The surface this binder covers is mostly helical, a hydrophobic patch bordered by charged side chains. It belongs to a Meiothermus protein containing a type IV restriction endonuclease Mrr domain.

Target sequence: MQPTDATPGVNLKGFLRYVAGLLNRCPYWVASLAPDQSYALAQSPTGVRYLLHVEAQTPTHEDALQAVLTAQQIHHAQEVILVALNGQYSPWFRALAKAQGVHLWTLEEVDYLVMAADLESNTPLAYLGLEVRPPKTTLVQEPAPARQATQGF

Starting minibinder, 79 residues: SERKRLAERYRKAILKAAKKYFGVSKKKAEKVFKRIRKALFKEADLKQIRAYVDKFEKEVDKGELSEEEKFYFEISFRQ

The two are predicted to dock like this:
Amino acid sequence: MQPTDATPGVNLKGFLRYVAGLLNRCPYWVASLAPDQSYALAQSPTGVRYLLHVEAQTPTHEDALQAVLTAQQIHHAQEVILVALNGQYSPWFRALAKAQGVHLWTLEEVDYLVMAADLESNTPLAYLGLEVRPPKTTLVQEPAPARQATQGF
Amino acid sequence: SERKRLAERYRKAILKAAKKYFGVSKKKAEKVFKRIRKALFKEADLKQIRAYVDKFEKEVDKGELSEEEKFYFEISFRQ
Repeated sequence: MQPTDATPGVNLKGFLRYVAGLLNRCPYWVASLAPDQSYALAQSPTGVRYLLHVEAQTPTHEDALQAVLTAQQIHHAQEVILVALNGQYSPWFRALAKAQGVHLWTLEEVDYLVMAADLESNTPLAYLGLEVRPPKTTLVQEPAPARQATQGF
Repeated sequence: SERKRLAERYRKAILKAAKKYFGVSKKKAEKVFKRIRKALFKEADLKQIRAYVDKFEKEVDKGELSEEEKFYFEISFRQ
């Protein structure tokens, strides 16, 4: 893993690999890079599929949202996260993203993911509105003799 | 409170790491600490927070930050 400059042109692919690694350390998350390495794909503890994309700077034009929504369809993701490593999203862009169901992150949100991974706890992720499953019920369960998935965590 | 004491320990560890391993000013390190603190203290279990701070302090004192931690702090400090 290489250090990166926070200016435009930073190692965005390296950042995506880093984020996928963080998610894999969170309880019951699974993540990887898409084959073209342009996106990270993840599945939450409840089976919700996420697509993550990273930009060096906060976008200012709606084209950025259209691009990730197109990628969402191609990769069959149920949720989309757009991460910007620098800058702040305008109120207009936040409203547009919210209307289109796109989560907007900066490093502030990434901090929550880092802490979730480092603490091995999904609690910080719940503050981001991600599907982390209610307390004491996880997707991993062990069917008893011939019994169906009636047991939670 | 123990939360306040843990936060102060973490602040000092970040300031030490910033100076010793990244060559970054106290002002920048304080800004990064304040950002990261918000995420850390969303954890409800103080035992987990304490274990994390204990581990981080040792890593900083021994110069044993992982490559992933270095990557994260480089991005954070260069913002």

All structures and binding effects here are predicted by computation, not measured. At the start, binder helix 2 lies against target D111, Y112 and M115, while Y52 on helix 3 meets target M115, D118 and L119. Helix 4 sets F71, Y72 and I75 against the patch around target F15, Y18 and L107. Each variant is compared with the parent sequence, the best design so far.

Q: How does the replacement I36L change predicted binding?

A: It boosts it. On helix 2, isoleucine only grazes target D111 and M115, whereas leucine packs against both. Binder Y72 also gains contact with target L107 and V110, though binder K38 loses its salt bridge to target E108. Leucine branches farther from the backbone, which may suit this helical site. I36L joins the parent sequence.

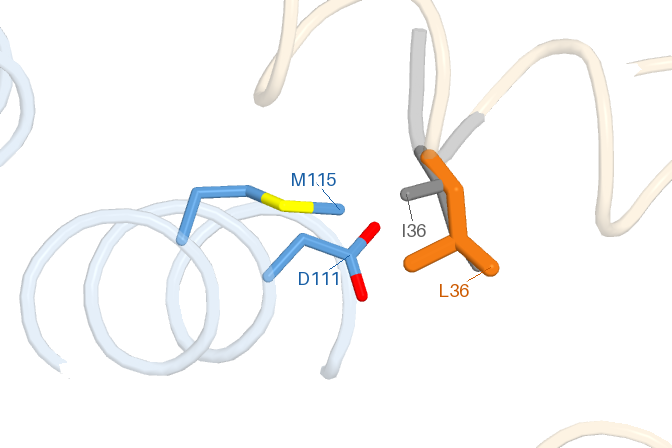
I36L beside target D111 and M115, with the old side chain gray, the new one orange and target residues blue. The close-ups each come from a single predicted structure, whose polar contacts are dashed; the text follows the consensus of the predictions, so the two can differ.

Q: What is the modelled binding outcome of E59K?

A: A reduction. Neither residue at this helix 3 position makes steady contact with the target. Elsewhere, binder E68 loses its salt bridge to target R25, and binder Y72 its hydrogen bonds to the target backbone. The contacts do not show why.

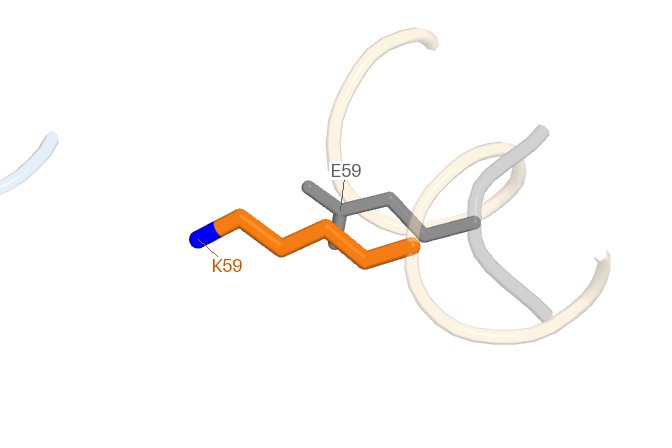
E59K, with no target residue near enough to draw.

Q: Would L40I be expected to mature affinity?

A: No, predicted affinity falls sharply. Both side chains reach target M115 from helix 2, but with isoleucine the binder shifts, and its L36 and K42 lose their packing on target M115 and Y112, respectively. Branching next to the backbone may fit poorly here.

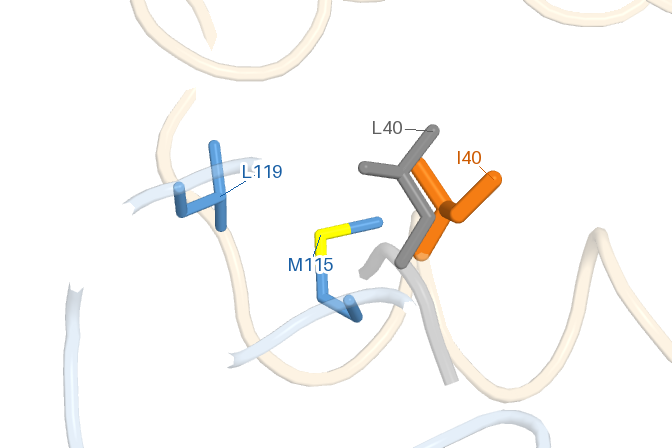
L40I beside target M115 and L119.

Q: With L36Q, is modelled binding tightened or loosened?

A: Seemingly neither. Glutamine gives up leucine's packing on target M115 but stays against target D111 and hydrogen-bonds to it. The polar gain may offset the hydrophobic loss. The parent sequence keeps leucine.

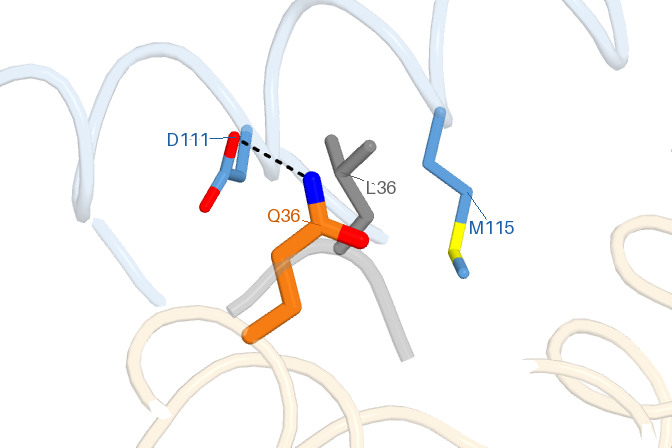
L36Q beside target D111 and M115.

Q: Should Y52W be considered a gain-of-binding variant?

A: No, it is predicted to lose binding. From helix 3, tryptophan still rests on target M115 and D118 but lacks tyrosine's contact with L119. The larger ring apparently matches this surface less well.

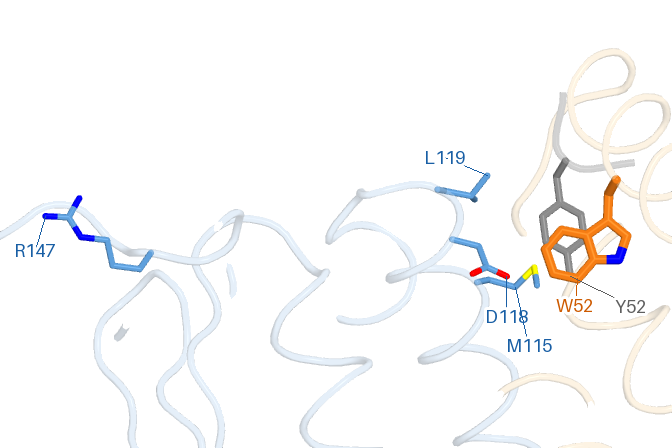
Y52W with target M115, D118 and L119.

Q: What does Y52T do to computed binding?

A: It erodes it severely. The binder can no longer be placed reliably, so there are no new contacts to read. Threonine is probably too short to replace a ring spanning target M115, D118 and L119.

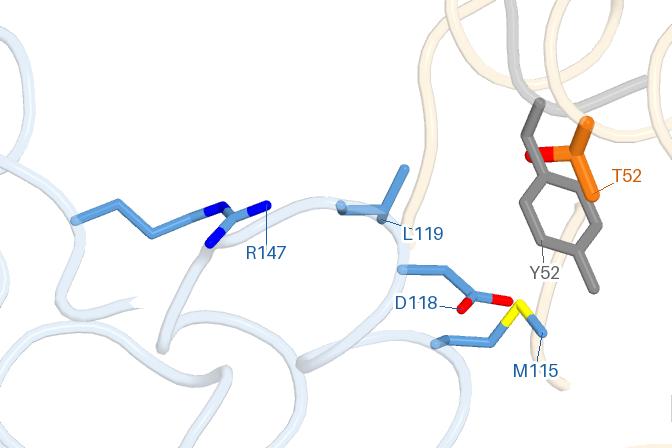
Y52T with target M115, D118 and L119.

Q: What binding outcome is predicted for Q79D?

A: A large reduction. The binder's terminal glutamine hydrogen-bonds to the backbone of target L85 and leans on L107. Aspartate merely brushes these residues and N86. It is shorter, charged and unable to donate a side-chain hydrogen bond, any of which could matter.

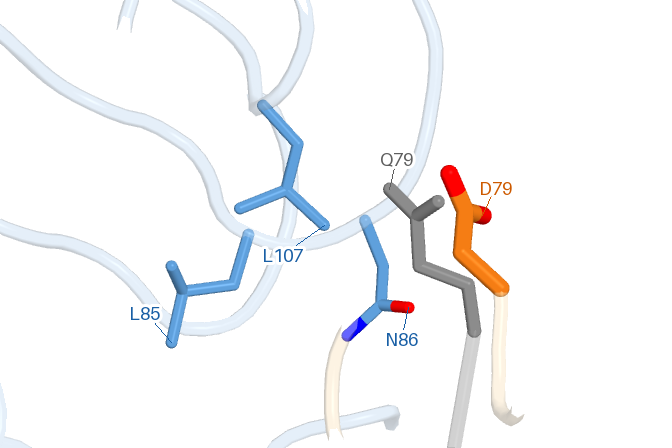
Q79D near target L85, N86 and L107.

Q: Would E43R count as an affinity-maturing change?

A: No, computed affinity drops steeply. On helix 2, glutamate packs against target L119 and hydrogen-bonds to S121, while arginine only skims target Y112 and Y127. The binder shifts, and its R35, L36 and K42 each lose packing. A long, positive side chain seems hard to accommodate here.

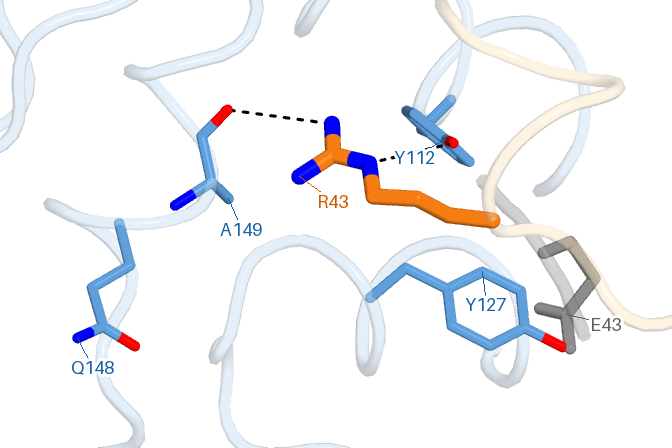
E43R near target Y112 and Y127, with the old binder laid onto the new pose.

Q: Does Y52I tighten or loosen predicted binding?

A: It loosens it greatly. Isoleucine keeps target L119 but loses M115 and D118, and helix 2 loses some packing too. Hydrophobicity alone does not appear to substitute for tyrosine's reach and flat shape.

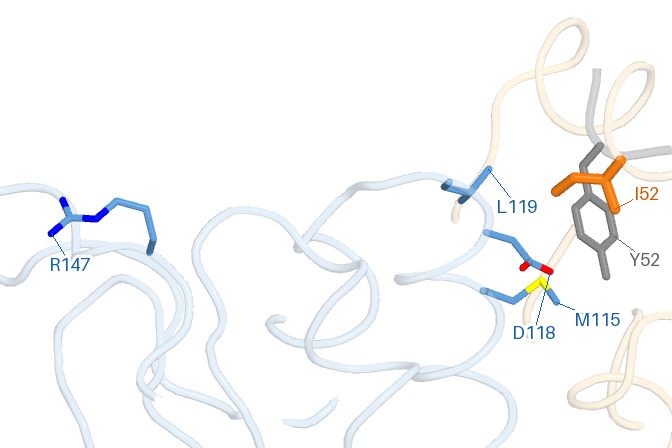
Y52I with target M115, D118 and L119.

Q: Is Y72F a gain-of-binding variant?

A: No, the predicted loss is large. From helix 4, phenylalanine still packs against target Y18, L107, V110 and V114. Without the hydroxyl, however, the hydrogen bonds to target D111 and to the backbone of L107 and D111 disappear. Since the ring stays packed, those bonds probably account for much of tyrosine's value.

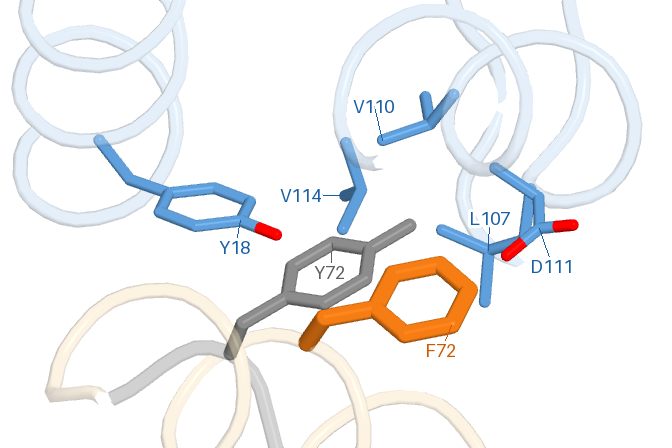
Y72F among target Y18, L107, V110, D111 and V114.

Q: How does Y52K change modelled binding?

A: It erodes it heavily. Lysine retains target M115 and D118 and even forms a salt bridge with D118. But it loses target L119, and binder Y72 and Q79 each lose a hydrogen bond to the target backbone. A matched charge seems insufficient to replace the ring.

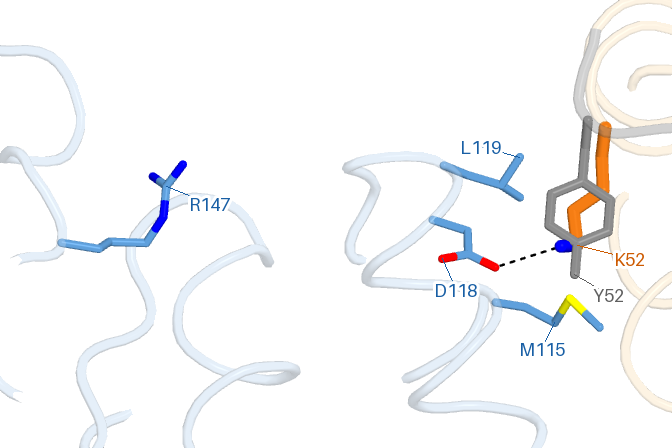
Y52K with target M115, D118 and L119.

Q: What is the computed outcome of F71R?

A: A large reduction in binding. On helix 4, phenylalanine lies against target G14, F15 and Y18, whereas arginine hardly reaches G14 and Y18. Neighbouring binder Y72 loses contacts as well. Glycine flanked by aromatic residues likely forms a hollow better suited to a nonpolar ring than to a charge.

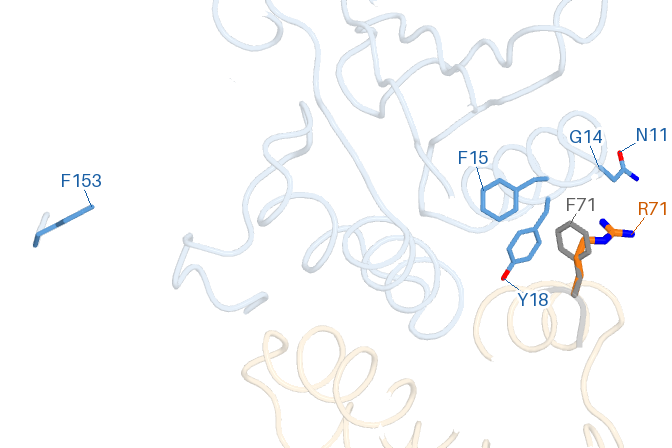
F71R near target N11, G14, F15 and Y18.

Q: Would F71D mature affinity?

A: No, affinity is predicted to fall a long way. Aspartate keeps none of the ring's contacts, and binder Y72 loses its hydrogen bonds to the target backbone. With both charges faring badly, lost hydrophobic packing is the likely common cause.

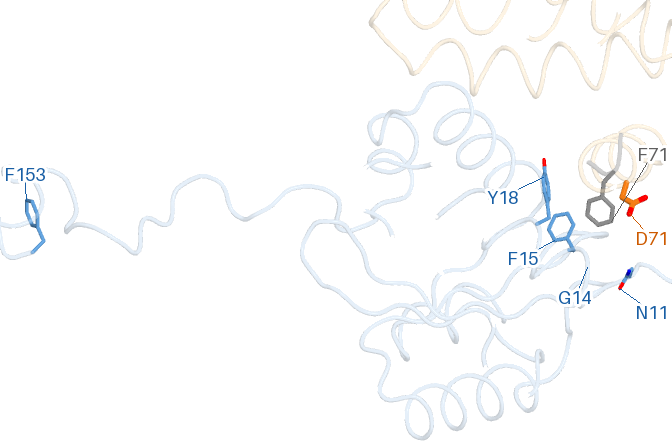
F71D near target N11, G14, F15 and Y18.

Q: With Y72N, is binding expected to tighten or loosen?

A: To loosen, and by a lot. No dependable bound arrangement emerges. Asparagine can form hydrogen bonds, but presumably cannot reach tyrosine's partners or fill the space among target Y18, L107, V110 and V114.

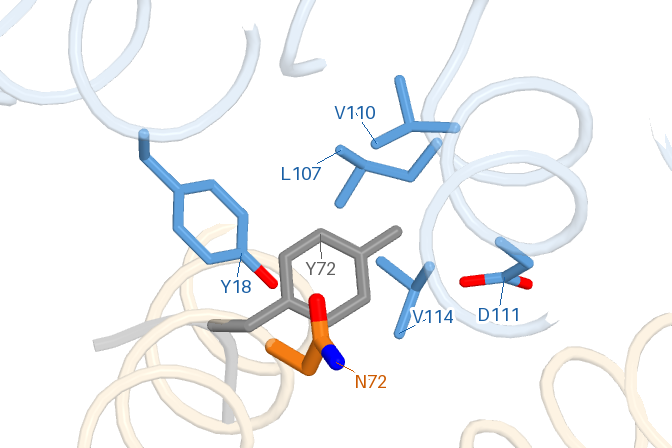
Y72N laid onto the earlier design's pose, with target Y18, L107, V110, D111 and V114.

Q: Should E43S be considered a gain-of-binding variant?

A: Yes, it gains predicted binding. Serine gives up glutamate's contacts with target L119 and S121 and sits against P124. Binder A39 now packs on target M115, binder A44 meets target L119, and binder Y52 hydrogen-bonds to target D118. A small side chain may let its neighbours settle closer. E43S joins I36L in the parent sequence.

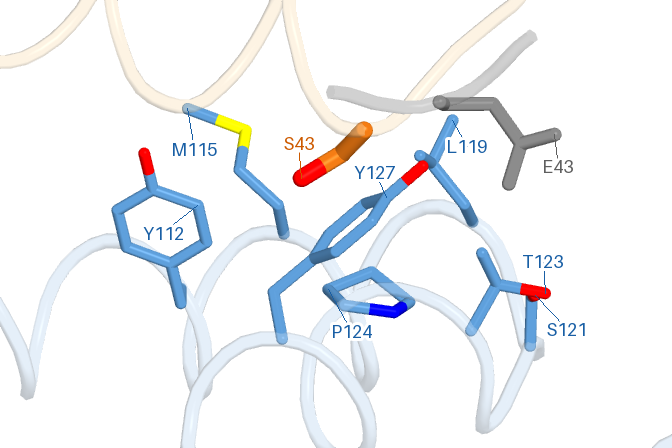
E43S with target M115, L119, S121 and P124 among the surrounding residues.

Q: How does K42E affect predicted binding?

A: It leaves it about as is. On helix 2, lysine packs against target Y112 and Y127. Glutamate instead hydrogen-bonds to Y112 and, through its backbone, to Y127, while binder A39 and A44 lose their newly gained packing. The exchanges seem to balance, and lysine stays.

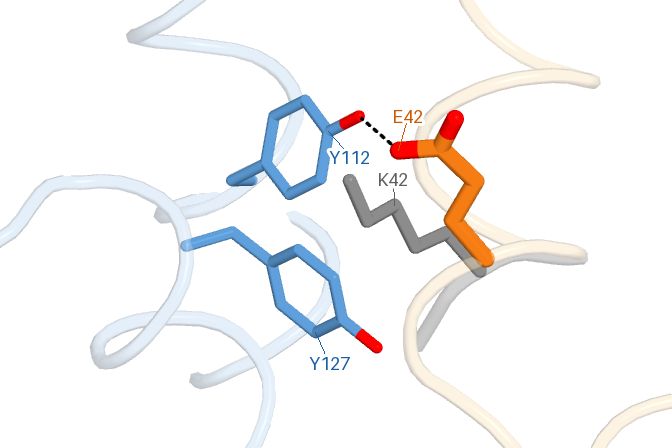
K42E beside target Y112 and Y127.

Q: What is the modelled binding outcome of L36W?

A: No meaningful shift. In the current parent sequence, leucine packs only on target D111. Tryptophan hydrogen-bonds to that residue instead, and binder A39 loses contact with target M115. The site appears to have room for bulk without rewarding it, and leucine stays.

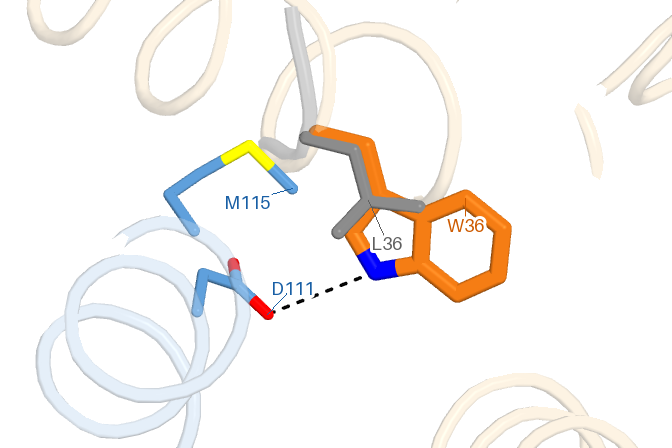
L36W beside target D111 and M115.

The best design overall is I36L/E43S, which is predicted to bind far better than the start and has a confidently modelled interface.

Final sequence: SERKRLAERYRKAILKAAKKYFGVSKKKAEKVFKRLRKALFKSADLKQIRAYVDKFEKEVDKGELSEEEKFYFEISFRQ

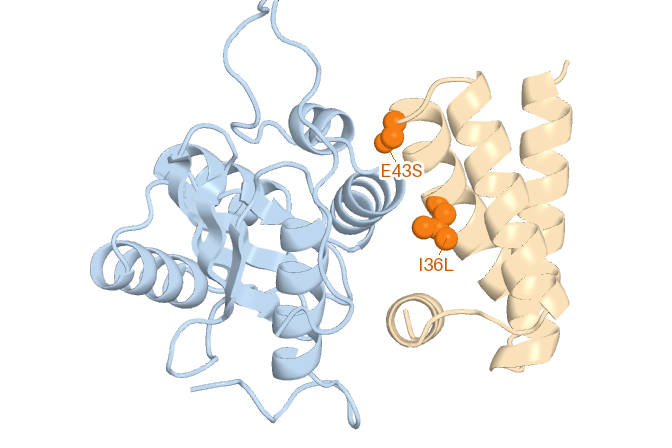
The final complex, with the target pale blue, the binder pale orange and the I36L/E43S side chains as orange spheres.

Against this target, the predictions favor three aromatic anchors on the binder. F71 covers target G14, F15 and Y18. Y72 needs both its ring for packing and its hydroxyl for bonding to target L107 and D111. Y52, lying over target M115 and D118, outperforms the larger, smaller and charged replacements tried.

Around these anchors, they favor leucine at binder position 40, a small serine at 43 and glutamine at 79. Binder position 36 is more tolerant: leucine beats isoleucine, and glutamine or tryptophan does about as well as leucine. Position 42 accepts lysine or glutamate. The binder changes they argue against are a charge at 71, loss of either anchoring tyrosine, isoleucine at 40, arginine at 43, aspartate at 79 and, despite its lack of steady target contact, lysine at 59.